Interviewer: The target is a bacterial TetR family transcriptional regulator.

Target sequence: MRVMTNSIPQTERRRDALSKERIVEAAIEILDSSGESGLTFRALAARLATGSGAIYWHVANKDELLAAATDHIVARVMAEMAKSPGPREAVRTIALGVFDAIDVHPWVGAQMQRAPWHTSMLQIFDSLGRQLEALGVPQAAQFDAATALLSYILGVAGQNASNARMHGQDPDRAGVLAKTAAHWAQLDAEEYPFVTKVAHQMNDHDDTAQFLAGIDLILAGIEALR

Starting binder: MSYSSDELAEIADEYMEEFYEQFAGEDLDEDEENFAAAMYLVRRFRDPYPDADDESKRKIGEFFERFARGNGFDIDELLR

Structure prediction before any mutation:
Amino acid sequence: MRVMTNSIPQTERRRDALSKERIVEAAIEILDSSGESGLTFRALAARLATGSGAIYWHVANKDELLAAATDHIVARVMAEMAKSPGPREAVRTIALGVFDAIDVHPWVGAQMQRAPWHTSMLQIFDSLGRQLEALGVPQAAQFDAATALLSYILGVAGQNASNARMHGQDPDRAGVLAKTAAHWAQLDAEEYPFVTKVAHQMNDHDDTAQFLAGIDLILAGIEALR
Amino acid sequence: MSYSSDELAEIADEYMEEFYEQFAGEDLDEDEENFAAAMYLVRRFRDPYPDADDESKRKIGEFFERFARGNGFDIDELLR
């Protein structure tokens, strides 16, 4: 047996015991500050003052780490939903929480796109379904109702993230909306009668308020099925 | 001998120092390096640690299962 009696050099750099949870938390910090390209096992090891071997001991690869980081963010949303006073408000809390999570952490939306129906998506869908059951939605309608809510949430959040990427270095979202409204107002009203009619509403646009209005429209339709 | 998960992680760090020394000068992209490093750890842990007790061997087995599942390996083929 070769001498493998001592790991003193590595232990001199550690402050606390390393856990998968600490690795995931550090990964989220890197993802938020530097994006997915900044997330490397060497960057994690440096941030945690440990060796990269300790990282590999806890996580199999970068994809697992991204999935675990996404699950961590979604778990915060689910914890806030649990404080809701009833199932209707719980649905609104889940919806807004996921929408905000993707807005603040664009890599969450990207990860859900790459790995649909993994833990995060299942948690969101299952939670929505349980709230619809508590609302008294008939069992025969529960799957379609939960699917409609999930599709709306992810579709709007994904569209907002895509728009942010296209405008990349836009320091003035109000200015972008104003230019869009001006463009809509100048369209041919015979070709675009609705778009020209509502162009002024773009100036008063609030992404969160619009998102919740859509949730409330869907919930009103779902509640009519009771 | 009973090894904690933290002690096994420290041993993994020692094995990774071996890996970087052995593979110095290789031109690996990040994905290639991550896979090669993880496979190196699997190989090093596959050899019996001579004084590890059953509990420590179970923890090493869990590492093998995580790696196999995360990378699409059949665990029996991985450990043959």
């Amino acid at each position: 047996m070769r001498v493998m009696t001592n790991s003193i050099p590595q232990t001199e750099r550690r402050r606390d015991a390393l856990s998968k949870e600490r690795i995931v938390e550090a990964a989220i910090e890197i993802l938020d500050s530097s994006g997915e390209s900044g997330l490397t096992f060497r960057a994690l090891a440096a941030r945690l003052a440990t060796g990269s071997g300790a990282i590999y001991w806890h996580v199999a690869n970068k994809d697992e780490l991204l999935a675990a980081a996404t699950d961590h963010i979604v778990a915060r949303v689910m914890a806030e939903m649990a404080k809701s006073p009833g199932p209707r408000e719980a649905v609104r809390t889940i919806a807004l929480g996921v929408f905000d999570a993707i807005d603040v952490h664009p890599w969450v939306g990207a990860q859900m796109q790459r790995a649909p129906w993994h833990t995060s998506m299942l948690q969101i869908f299952d939670s929505l379904g349980r709230q619809l059951e508590a609302l008294g939605v008939p069992q025969a309608a529960q799957f379609d109702a939960a699917t409609a809510l999930l599709s709306y949430i992810l579709g709007v959040a994904g569209q907002n993230a895509s728009n942010a990427r296209m405008h990349g270095q836009d320091p003035d979202r109000a200015g972008v909306l104003a230019k869009t409204a001006a463009h809509w107002a100048q369209l041919d009203a015979e070709e675009y009668p609705f778009v020209t009619k509502v162009a002024h509403q773009m100036n008063d646009h609030d992404d969160t308020a619009q998102f919740l209005a859509g949730i409330d429209l869907i919930l009103a339709g779902i509640e009519a099925l009771r | 001998m009973s090894y904690s998960s933290d002690e096994l992680a420290e041993i993994a760090d020692e094995y990774m120092e071996e890996f970087y020394e052995q593979f110095a000068g290789e031109d690996l992209d990040e994905d290639e390096e991550n896979f090669a490093a993880a496979m190196y750890l699997v190989r090093r842990f596959r050899d019996p640690y001579p004084d590890a007790d059953d509990e420590s061997k179970r923890k090493i087995g869990e590492f093998f299962e995580r790696f196999a599942r995360g990378n699409g390996f059949d665990i029996d083929e991985l450990l043959r």

Designer: All structures and binding effects here are computed predictions, not experimental measurements.

Interviewer: What do A9->Q and E14->R do in the binder's first helix?

Designer: They are predicted to strengthen binding, and this mutant becomes the baseline. A9 touches the target's A54 and W57. The longer, polar Q9 keeps both, reaches target R15 and hydrogen-bonds to target H58. Position 14 has no steady contact either way, so Q9 is the likelier cause, though it isn't tested alone.

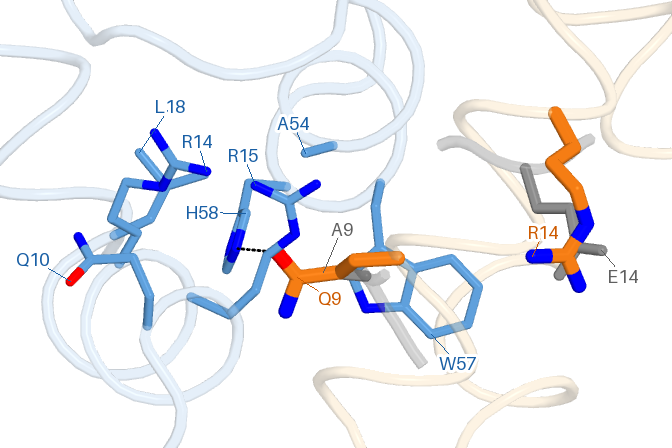
A9->Q and E14->R near target R15, A54, W57 and H58, with old side chains gray, new ones orange and target residues blue. In every panel, a dashed line is a polar contact in that particular model; the description keeps to bonds found in a majority of the models.

Interviewer: And F63->W, in the third helix?

Designer: The modelled interface improves, so W63 stays. Like phenylalanine, it rests against target W57, but its ring NH can also donate a hydrogen bond, and one forms to the backbone of target Y56. Nearby, binder F67 gains contact with target Y56 and A60.

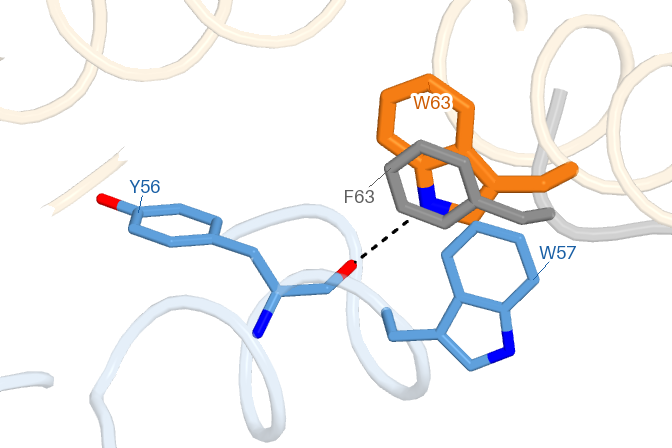
F63->W beside target Y56 and W57.

Interviewer: How about F67->N with N71->E, in the same helix?

Designer: This is expected to be a far weaker binder, and the baseline stands. F67 covers target Y56 and A60, while N71 hydrogen-bonds to target N61 and the A60 backbone. The mutant cannot be placed reliably, so its contacts are unknown. Losing either the hydrophobic ring or the amide donor could be responsible.

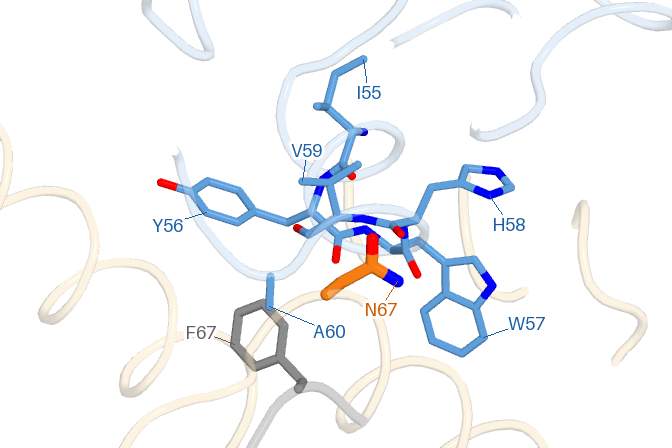
F67->N overlaid on the baseline pose, near target Y56, V59 and A60.

Interviewer: What comes of E10->R, D13->E and F67->T?

Designer: They are predicted to destabilize the complex severely and are dropped. Again, no dependable binding pose emerges. E10 has no steady partner, but D13 hydrogen-bonds to the backbone of target G53 and A54, where a longer side chain may not fit. Threonine also offers less hydrophobic surface at 67. I can't separate these effects.

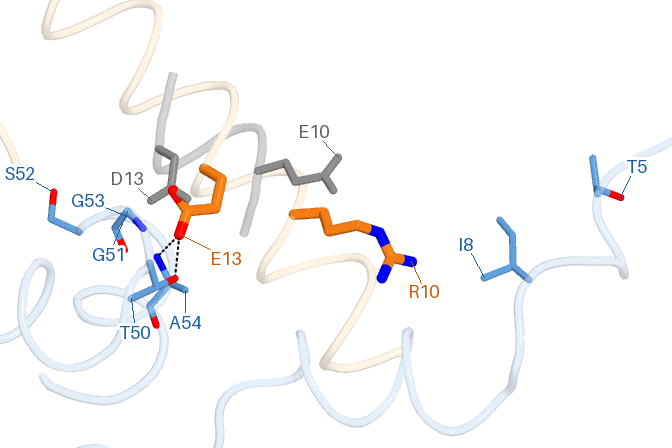
D13->E and E10->R, with target I8, G51, G53 and A54.

Interviewer: Suppose the substitutions are D6->A, E10->A and F67->L?

Designer: That set is expected to enhance affinity, and all of it carries forward. D6 only grazes target R15, whereas A6 settles against target D16 and A17, plausibly easier without a negative charge. A10 just brushes target I8. L67 preserves the contacts with target Y56 and A60, so a ring seems unnecessary there. The credit belongs to the set.

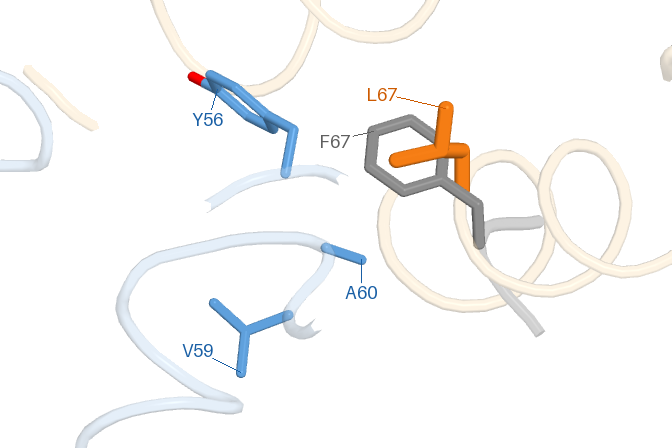
F67->L beside target Y56, V59 and A60.

Interviewer: What about A12->M, E33->D and W63->Y?

Designer: The modelled interface deteriorates sharply, so none is kept. Y63 still touches target Y56 and W57 but lacks tryptophan's backbone hydrogen bond. M12 puts a bulkier group against target G53, where alanine may fit better. In the second helix, D33 forms a salt bridge with target R42, which E33 hardly reaches, yet that doesn't rescue the mutant.

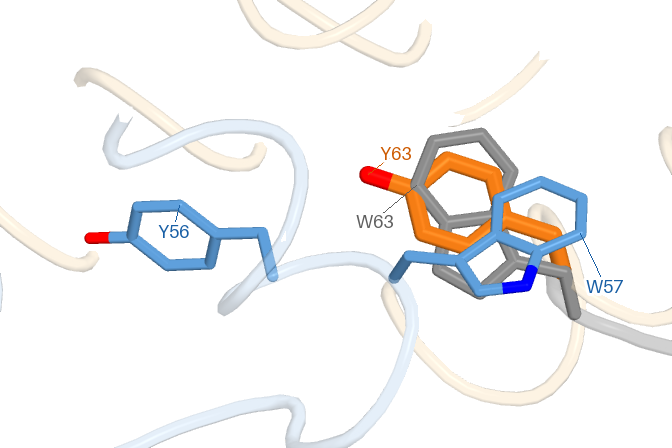
W63->Y beside target Y56 and W57.

Interviewer: And E33->R together with W63->V?

Designer: Predicted binding weakens greatly, with no trustworthy placement, and the baseline holds. Valine can supply neither tryptophan's broad face nor its side-chain hydrogen bond, and R33 might repel target R42. Both explanations are inferences.

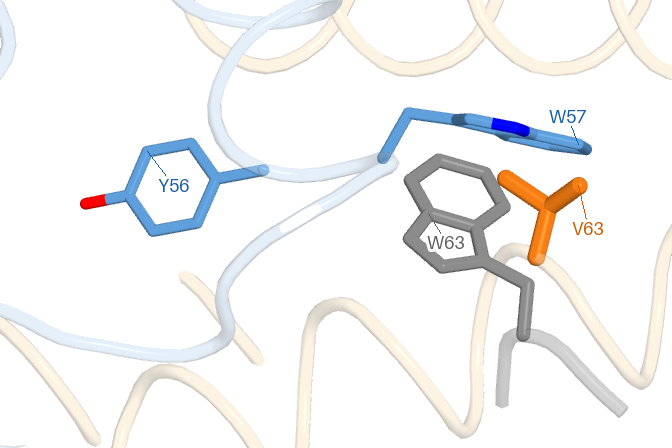
W63->V overlaid on the baseline pose, beside target Y56 and W57.

Interviewer: How do S5->A, E7->Y and W63->K fare?

Designer: They are expected to reduce affinity and are set aside. Position 5 stays marginal, and Y7 touches target I8 as E7 does. K63 retains contact with target W57 but loses both the packing and the hydrogen bond at target Y56. That is a plausible cause, although every replacement of W63 comes with other substitutions.

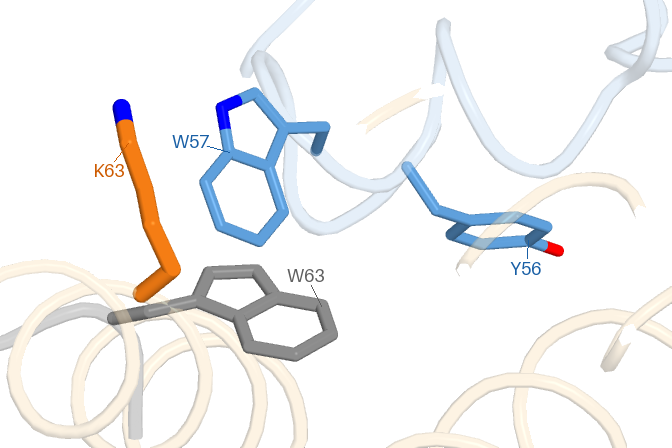
W63->K beside target Y56 and W57.

Interviewer: What does M16->R do by itself, in the first helix?

Designer: It is predicted to destabilize the complex drastically, so methionine stays. M16 lies against target S52, G53 and Y56, while the arginine mutant finds no convincing pose. I infer that this spot suits a flexible nonpolar chain and cannot easily bury a large charged group.

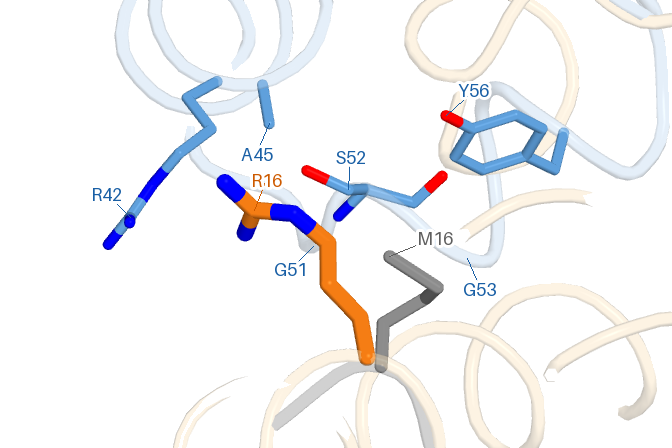
M16->R overlaid on the baseline pose, near target R42, S52, G53 and Y56.

Interviewer: And N34->H, in the second helix?

Designer: Expect a weaker binder, which leaves the baseline in place. N34 touches target N61 and hydrogen-bonds to target Y56 and the K62 backbone. Histidine keeps the Y56 bond and adds contact with target F41, but loses the K62 bond. Binder E30 also loses its bond to the F41 backbone. The compact amide seems to fit this network better.

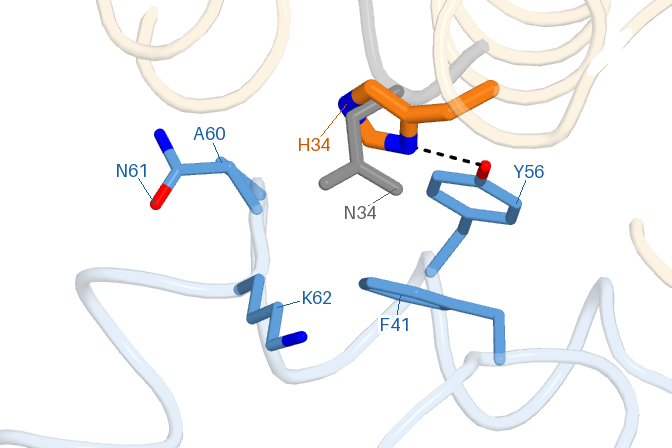
N34->H among target F41, Y56, N61 and K62.

Interviewer: What happens with S4->T, in a loop, and K59->M, in the third helix?

Designer: Predicted affinity is essentially unchanged, and neither is adopted. Position 4 has no steady target contact with either residue, and both lysine and methionine at 59 merely skim target W57.

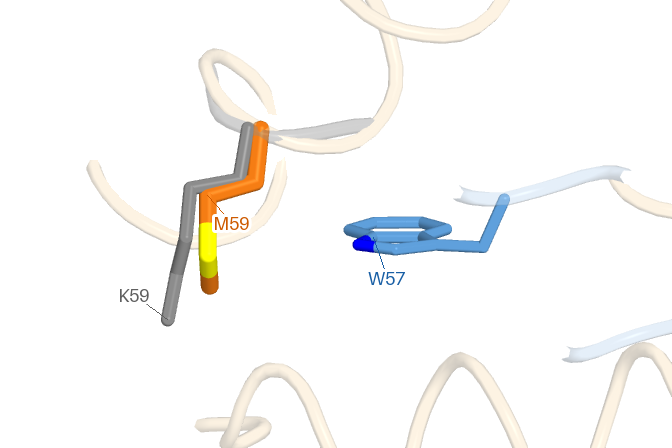
K59->M near target W57.

Interviewer: And K59->M alone?

Designer: The modelled interface is again about as good, so K59 remains. Its charge seems to matter little at this fringe. In both mutants, binder Q9 loses its hydrogen bonds to target H58 and the L18 backbone, so those may be dispensable.

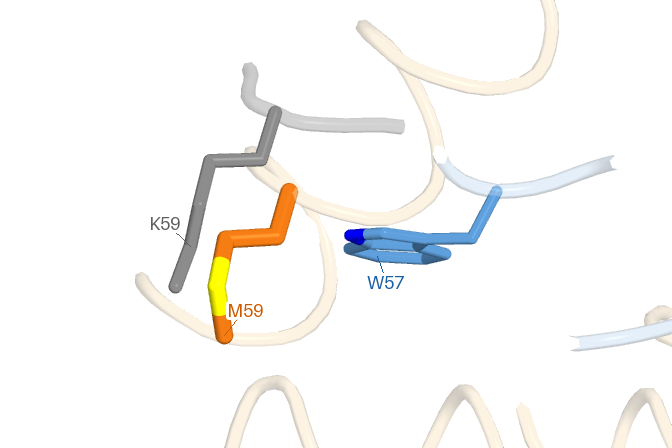
K59->M as a single substitution, near target W57.

Interviewer: What of L8->F and R66->L?

Designer: They leave predicted binding about level, and the baseline stays. F8 leans on target W57 as leucine does. In the third helix, R66's hydrogen bond to the target W57 backbone gives way to L66's nonpolar contact with target V59 and A60, possibly an even trade.

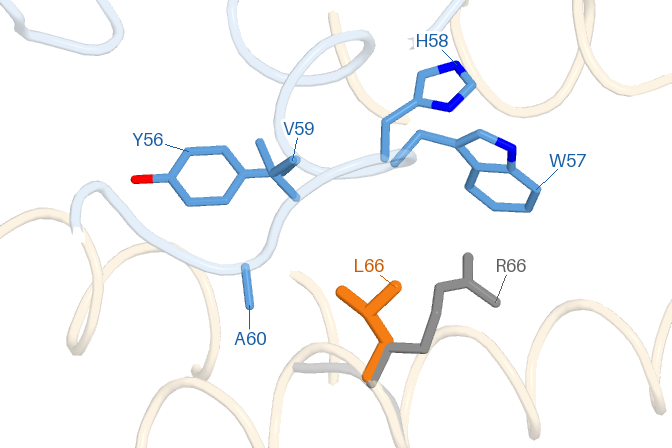
R66->L near target W57, V59 and A60.

Interviewer: How does Q9->L with M16->Q turn out?

Designer: It is expected to reduce affinity steeply and is discarded. L9 still meets target A54 and W57, but gives up glutamine's hydrogen bonds and its contact with target A17. Q16 touches the same residues as methionine, with a polar amide. Given the arginine result, polarity at 16 is a reasonable suspect, but this pair cannot settle it.

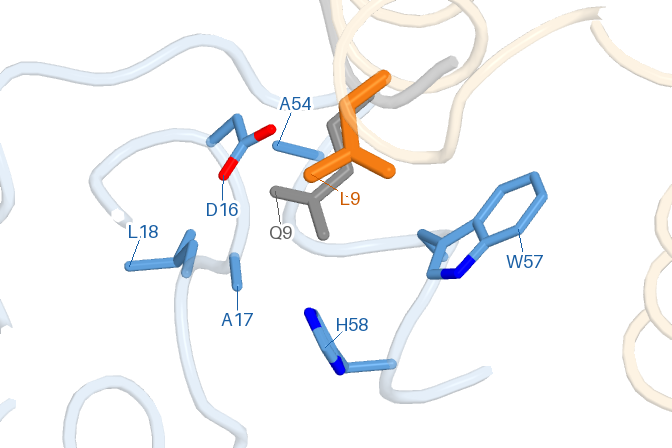
Q9->L near target A17, L18, A54, W57 and H58.

Interviewer: And R14->M?

Designer: Predicted complex stability hardly moves, so R14 is retained. Arginine has no steady partner, and methionine only brushes target M4, T5 and N6, probably too lightly to matter.

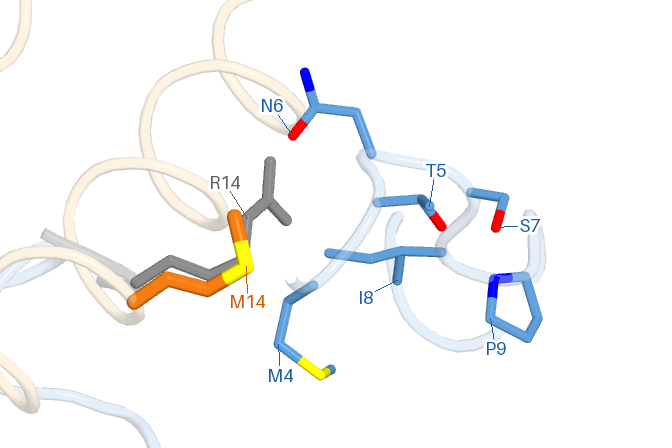
R14->M near target M4, T5 and N6.

Interviewer: Which design is best overall?

Designer: The baseline carrying D6->A, A9->Q, E10->A, E14->R, F63->W and F67->L. It is predicted to bind far more strongly than the start, with a confidently modelled interface.

Final binder: MSYSSAELQAIADRYMEEFYEQFAGEDLDEDEENFAAAMYLVRRFRDPYPDADDESKRKIGEWFERLARGNGFDIDELLR

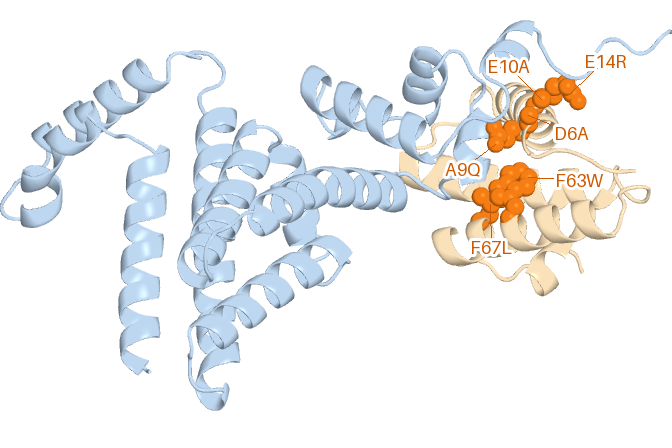
The final complex, with the target pale blue, the binder pale orange and side chains that differ from the start as orange spheres.

Interviewer: What does this target want from a binder?

Designer: The predictions favor hydrophobic cover around target Y56 and W57, edged with hydrogen bonds to the target's backbone. On the binder, that means tryptophan at 63 for both roles, flexible nonpolar methionine at 16, leucine or phenylalanine at 67, and a compact amide at 34. With less certainty, they favor glutamine at 9, alanine at 6 and 12, aspartate at 13 and asparagine at 71. Positions 4, 14 and 59 look tolerant, as do 8 and 66 when changed together. The predictions argue against arginine at 16 and histidine at 34 and, from combined substitutions only, against replacing W63 or putting small polar residues at 67.